Interviewer: The target is the antitoxin SocA-like Panacea domain-containing protein from Bacillales: MASVYDVAKYFISLSEPETDREITHLKLQKLVYYAHAWHIAAYDGDPLVEDDNIEAWIHGPVFPRLYREYRHYGYSQINYSEDLIGNINALHHNEIDIIHVVWEIYGEFSGKYLENLTHTEEPWINAREGHDNFDYGNNVITNDDLLHYYGPLFAQMI

The starting design is an 80-residue minibinder: SKKELREELEKELKRLEKLAEEYQKILKELKKELEKTGSFFFPSDPNYNPELSEEIDKAVYALYDTMFEMEEVEEELKKL

Computed backbone of the complex, before any changes:
């Protein structure tokens, strides 16, 4: 398991500024979400992120601690800096492997595209049950919710 | 004093509650505008309005920031 900040910093280190592979705050949230979800699927329910929860916001799944750290970027591109919170050297090989797979699959898409994708998937839909898409809500998406949805999908791919 | 800090925090909580209500109202109005124009979040849609999309995103973040500040104030009140 890893800190949400370590995972996020690693994604930013992979980013390619001023291209389709730039990272904004919204995109960062979705990349870390998919890394956490696919890690659970690939490693029999073992979570990637240890120090944050996932909440079902209007904008899709969000890690609240990560949000607090990166909200000051607004819509701006985030550039890699050694001064960013987190330690990329704390990540284990299997965690790095998942991050790279997620980056390959999702890294070319905008944060808005990825947000819309999460809106079509059961973990977010079920956590939003009873809410209009524009109603405030912050229900937790659990690791079991993620295993239930992404586990069978991962099994089909292998 | 604790009493003065408590009163200040309670006043701030009420301010934040009103602000959250204002942002929720703004979102309801922006939703109506989205529905009226047929604009969507997808840039590929023929009626996509990037300015409206940006206004919605700003209001959503402002609402969630306000809710976070309310939670922080509530936690400080619990410590008193």
């Amino acid at each position: 398991m890893a800190s949400v900040y370590d995972v996020a910093k690693y994604f930013i280190s992979l980013s390619e500024p001023e291209t389709d592979r730039e990272i904004t705050h919204l995109k960062l949230q979705k990349l870390v979400y998919y890394a956490h979800a696919w890690h659970i699927a690939a490693y029999d329910g073992d979570p990637l992120v240890e120090d944050d929860n996932i909440e079902a916001w209007i904008h899709g799944p969000v890690f609240p601690r990560l949000y607090r750290e990166y909200r000051h970027y607004g819509y701006s591109q985030i550039n890699y800096s050694e001064d960013l919170i987190g330690n990329i050297n704390a990540l284990h090989h299997n965690e790095i492997d998942i991050i790279h797979v997620v980056w390959e699959i999702y890294g070319e898409f905008s944060g808005k595209y990825l947000e819309n994708l999460t809106h079509t998937e059961e973990p977010w839909i079920n956590a939003r049950e009873g809410h209009d898409n524009f109603d405030y809500g912050n229900n937790v998406i659990t690791n079991d919710d993620l295993l239930h949805y992404y586990g069978p999908l991962f099994a089909q791919m292998i | 004093s604790k009493k003065e800090l408590r009163e200040e925090l309670e006043k701030e909580l009420k301010r934040l509650e009103k602000l959250a209500e204002e942002y929720q109202k703004i979102l309801k109005e922006l939703k109506k505008e989205l529905e009226k124009t047929g604009s969507f979040f997808f840039p590929s849609d023929p009626n996509y309005n990037p300015e409206l999309s940006e206004e919605i995103d700003k209001a959503v973040y402002a609402l969630y920031d306000t809710m976070f500040e309310m939670e922080e104030v509530e936690e400080e009140l619990k410590k008193l």

Where do they meet?

Designer: The binder's second helix lies across target W57, I58, H59, Y67, R68 and R71. Its first helix and connecting loop reach target F134, and that loop also touches N116. All structures and binding effects here are computed, not measured.

Interviewer: What does D65L do, in the second helix?

Designer: The modelled interaction gets much weaker. Binder D65 hydrogen-bonds to target Y67 and forms a salt bridge with target R71. Leucine can do neither, which probably explains why no reliable binding arrangement emerges.

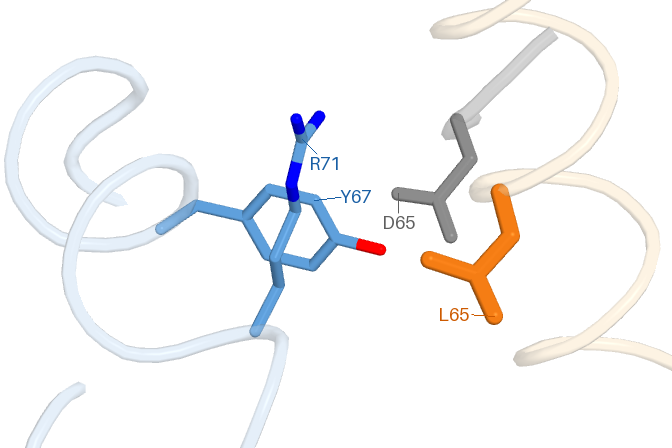
D65L near target Y67 and R71, with old side chains gray, new ones orange and target residues blue. Here and below, any dashes link polar atoms that lie close in one sampled model; the description keeps to bonds found in a majority of the models.

Interviewer: And Y64W+F68T, on the same helix?

Designer: It is predicted to be severely damaging. Binder Y64 and F68 both rest against target W57, and Y64 also hydrogen-bonds to the target backbone at I58 and G137. One ring grows while the other disappears, but with the placement uncertain, neither can be singled out.

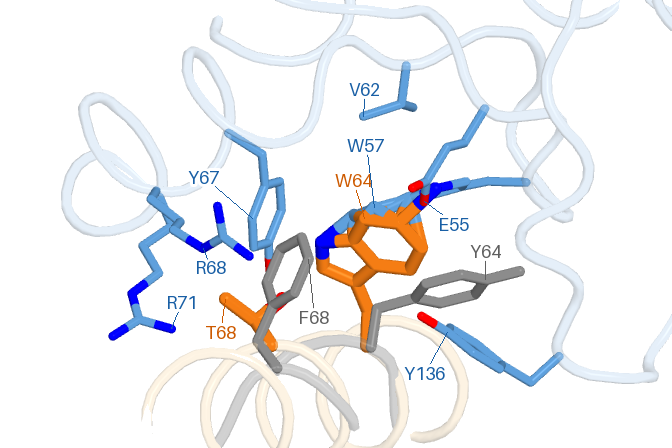
Y64W+F68T near target W57, Y67 and Y136.

Interviewer: What about K31D+F41W+D65L?

Designer: Again the modelled interaction is far weaker, with no dependable placement. K31D turns a first-helix salt bridge with target D132 into potential repulsion. D65L is already very costly alone, so this says little about the loop mutation F41W.

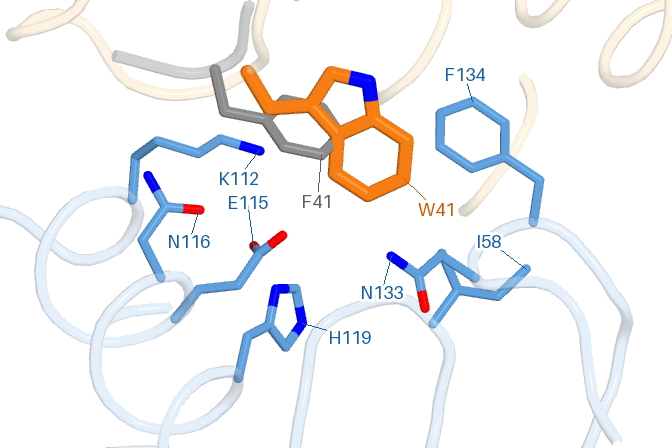
F41W laid onto the earlier design's pose, near target I58, K112 and F134.

Interviewer: How does Y64E fare?

Designer: The modelled interaction gets stronger. Glutamate keeps the hydrogen bond to target I58's backbone and, while losing G137, adds bonds to target H59's backbone and side chain. Its carboxylate seems well suited to these donors. Binder E69 also gains a salt bridge with target R71. This becomes the current lead.

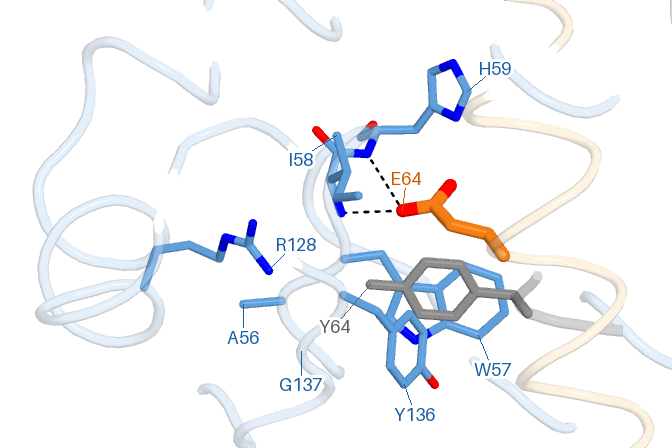
Y64E near target W57, I58 and H59.

Interviewer: Next, S44E+K58R+L63F+E71N?

Designer: The combination is predicted to be advantageous and becomes the current lead. In the second helix, R58 and F63 turn glancing contacts into packing, against target Y75 and target I58 and Y136 respectively. Binder N71 keeps a hydrogen bond to Y136, loses one to N138, and removes a negative charge near target E55. Loop residue E44 makes no lasting contact. Credit cannot be divided among them.

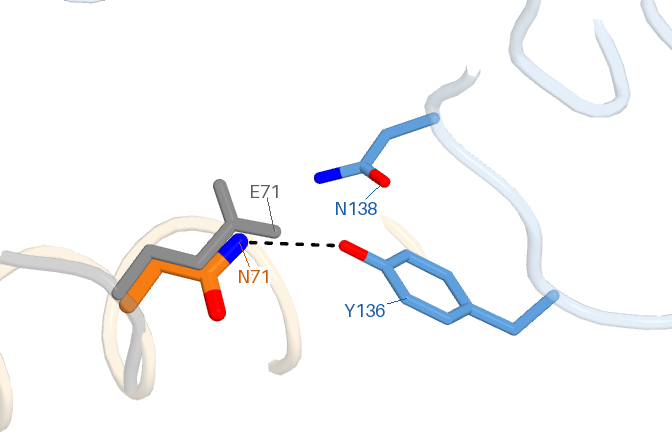
E71N near target Y136 and N138.

Interviewer: What happens with D57E+D65T+N71I?

Designer: The modelled interaction weakens sharply. Binder positions 57 and 65 lose their salt bridges to target K112 and R71, and isoleucine replaces the hydrogen bond to target Y136 with packing. Binder T65 still bonds to target Y67, so the lost charge pairs are plausible causes.

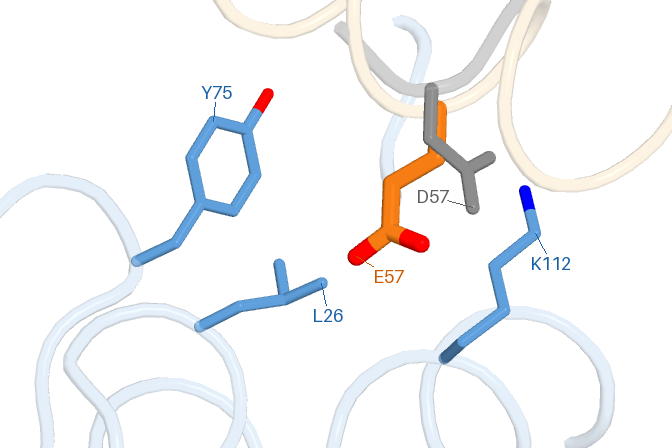
D57E near target L26, Y75 and K112.

Interviewer: And D57E+E64V+E72Q?

Designer: That is predicted to be very damaging, leaving the binder's position unresolved. Valine cannot make E64's side-chain hydrogen bonds, and glutamine lacks the charge that pairs binder E72 with target R68. Either could contribute, as could D57E.

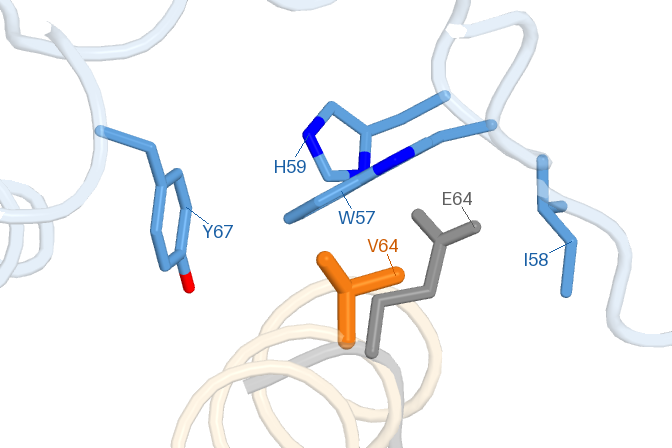
E64V laid onto the earlier design's pose, near target W57, I58 and H59.

Interviewer: What about L27G+E72N, one in each helix?

Designer: The modelled interaction gets weaker. Binder N72 offers target R68 a hydrogen bond in place of a salt bridge. Position 27 only grazes target F134 either way, but glycine may loosen the first helix. New contacts nearby apparently do not compensate.

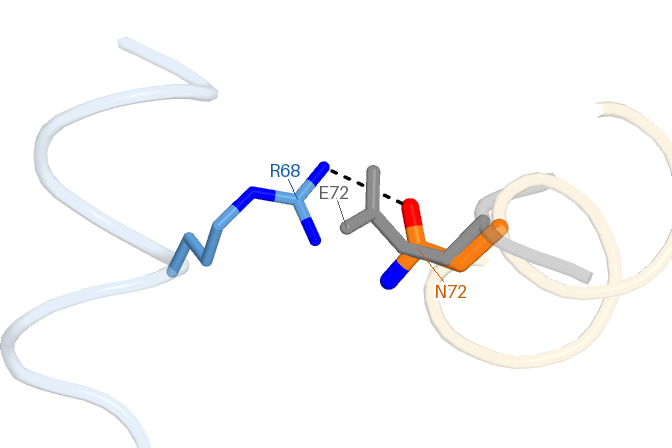
E72N near target R68.

Interviewer: How about L27F+V60T+Y61H+E64D?

Designer: A large loss in predicted binding follows, without a trustworthy arrangement. Threonine adds polarity where binder V60 meets target I58 and H59, histidine shrinks the ring against target Y75, and aspartate may fall short of E64's partners. These remain guesses.

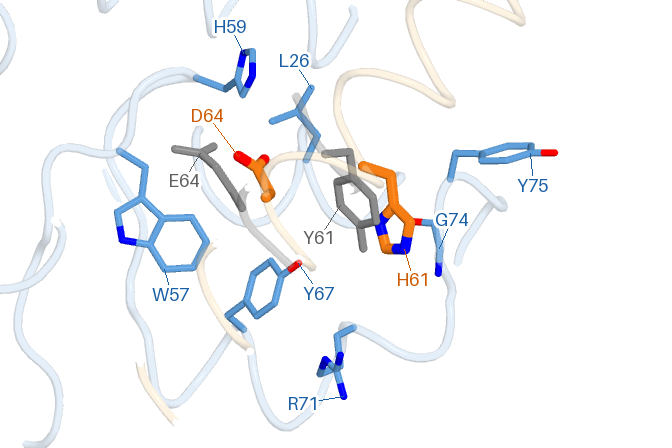
E64D+Y61H near target W57, H59 and Y75.

Interviewer: What does F41W+R58K+F63L+E64Y do?

Designer: It is predicted to be damaging. Binder W41 reaches target H59 and F134, but the other three mutations restore starting residues. Binder L63 loses target I58, and Y64 gives up the hydrogen bonds to H59. These reversals could mask any benefit from tryptophan.

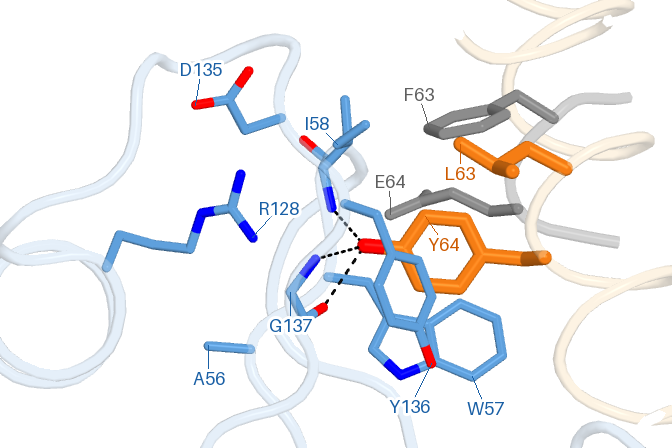
E64Y+F63L near target W57, I58 and Y136.

Interviewer: And F42Y+I56M+D65P?

Designer: The modelled interaction becomes much weaker. Binder loop residue 42 shifts from target Y113 and N116 to H119, while M56 keeps contact with target F134. Proline is the likeliest problem, since it loses D65's hydrogen bond and salt bridge and tends to disrupt helices.

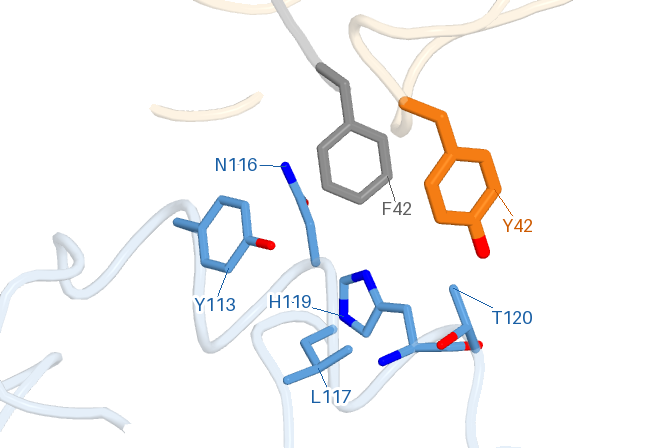
F42Y near target Y113, N116 and H119.

Interviewer: What about F41W+Y61D+V73I?

Designer: The modelled interaction strengthens, making this the current lead. Binder W41 spreads its larger ring across target I58, H59, K112, H119 and F134, and neighboring F42 gains packing. Binder D61 hydrogen-bonds to target H59 and Y75 as E64 lets go of H59, while I73 has no stable contact. Both the loop packing and the new polar bonds may help.

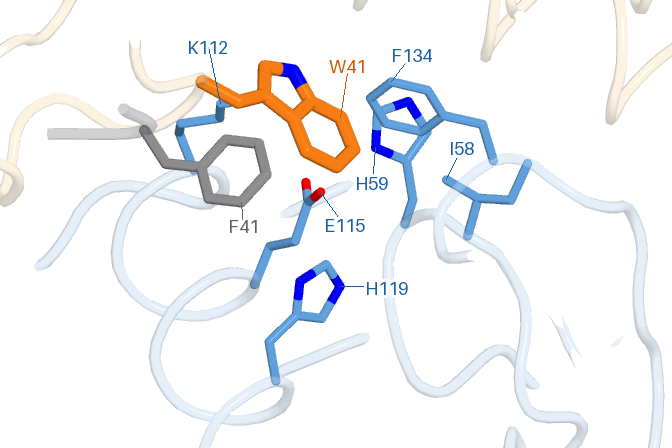
F41W, with the old binder laid onto the new pose, near target H59, K112 and F134.

Interviewer: How does L27M+K31R+F68E+E69A fare?

Designer: The set is predicted to be highly damaging, and no convincing complex forms. F68E puts a charge where a ring contacts target W57, P64, Y67, R68 and R71, while E69A removes a salt bridge to R71. I suspect the lost ring, though the first-helix mutations cannot be excluded.

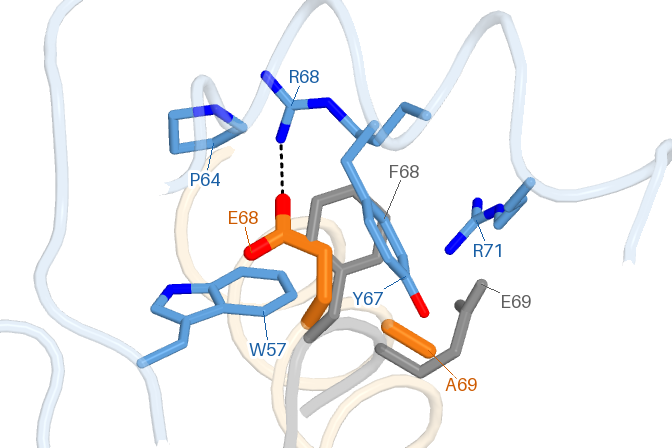
F68E+E69A near target W57, Y67 and R71.

Interviewer: And Q24R+D45Y?

Designer: This pair is predicted to be advantageous and becomes the current lead. In the first helix, R24 turns a faint contact with target D135 into a salt bridge. In the loop, Y45 settles against target N116, where aspartate had no consistent partner. Binder S53 and the W41 backbone also gain hydrogen bonds to target K112.

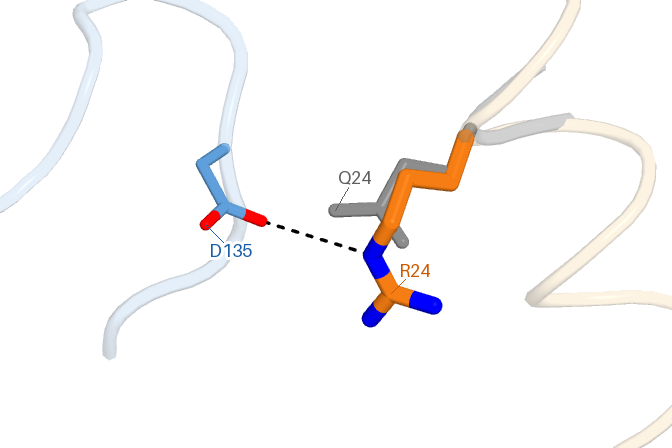
Q24R near target D135.

Interviewer: What happens with R24S?

Designer: It is predicted to be tolerated, with essentially no change, so the current lead keeps R24. Serine loses the salt bridge to target D135. That bridge therefore seems dispensable, which points indirectly to Y45 as the source of the previous gain.

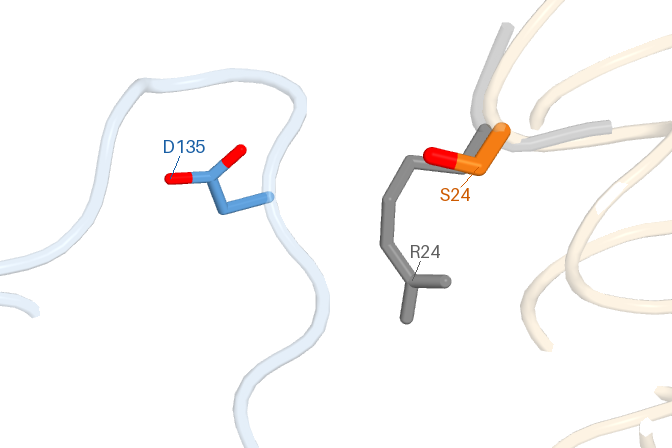
R24S near target D135.

Interviewer: And D65E+E69L?

Designer: The modelled interaction stays about the same, and neither mutation is kept. Binder E65 loses the hydrogen bond to target Y67 but retains the salt bridge to target R71, which L69 merely brushes. One acid, at position 65, appears sufficient.

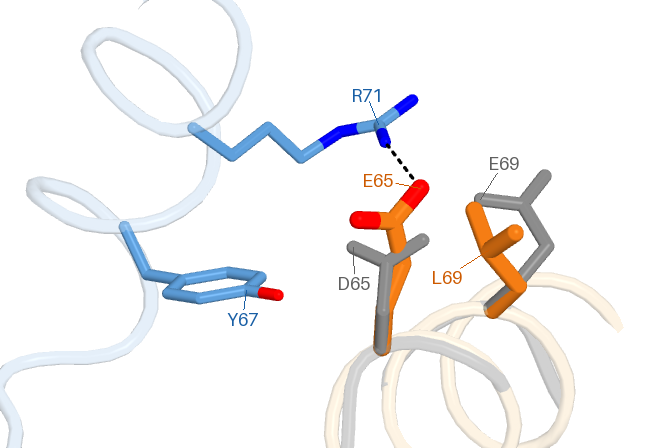
D65E+E69L near target Y67 and R71.

Interviewer: Which design comes out best overall?

Designer: The one completed by Q24R+D45Y, with a confidently modelled interface and far stronger predicted binding than the start: SKKELREELEKELKRLEKLAEEYRKILKELKKELEKTGSFWFPEYPNYNPELSEEIDRAVDAFEDTMFEMNEIEEELKKL

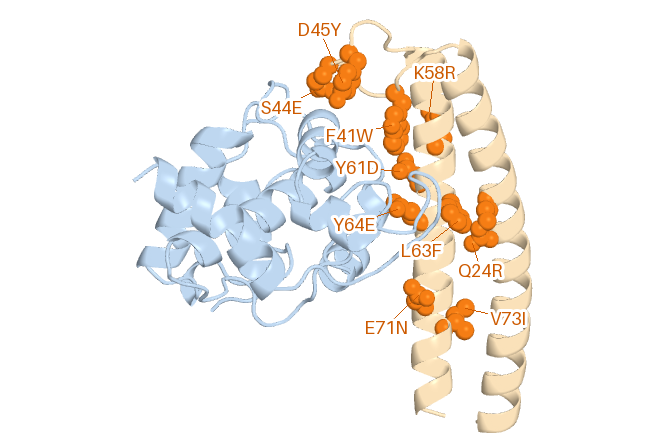
The final complex, with target pale blue, binder pale orange and side chains differing from the start as orange spheres.

Interviewer: So what does this target want?

Designer: The predictions favor a second helix rich in acids. The clearest single-mutation evidence supports an acid at binder position 65, facing target R71, and glutamate at 64, beside the target's I58 backbone. Combined mutations suggest keeping binder D57 for target K112, D61 for H59 and Y75, and E72 for R68.

They also favor nonpolar packing from binder V60 and F63 against target I58, and from F68 against W57 and P64. Aromatic binder residues W41, F42 and Y45 cover target F134 and the K112 to H119 stretch. The salt bridges from binder positions 24 and 69 look optional.

The clearest thing to avoid is losing the charge at binder position 65. With less certainty, the predictions also disfavor removing the ring at 68, placing valine, aspartate or tryptophan at 64, and putting glycine or proline within the helices.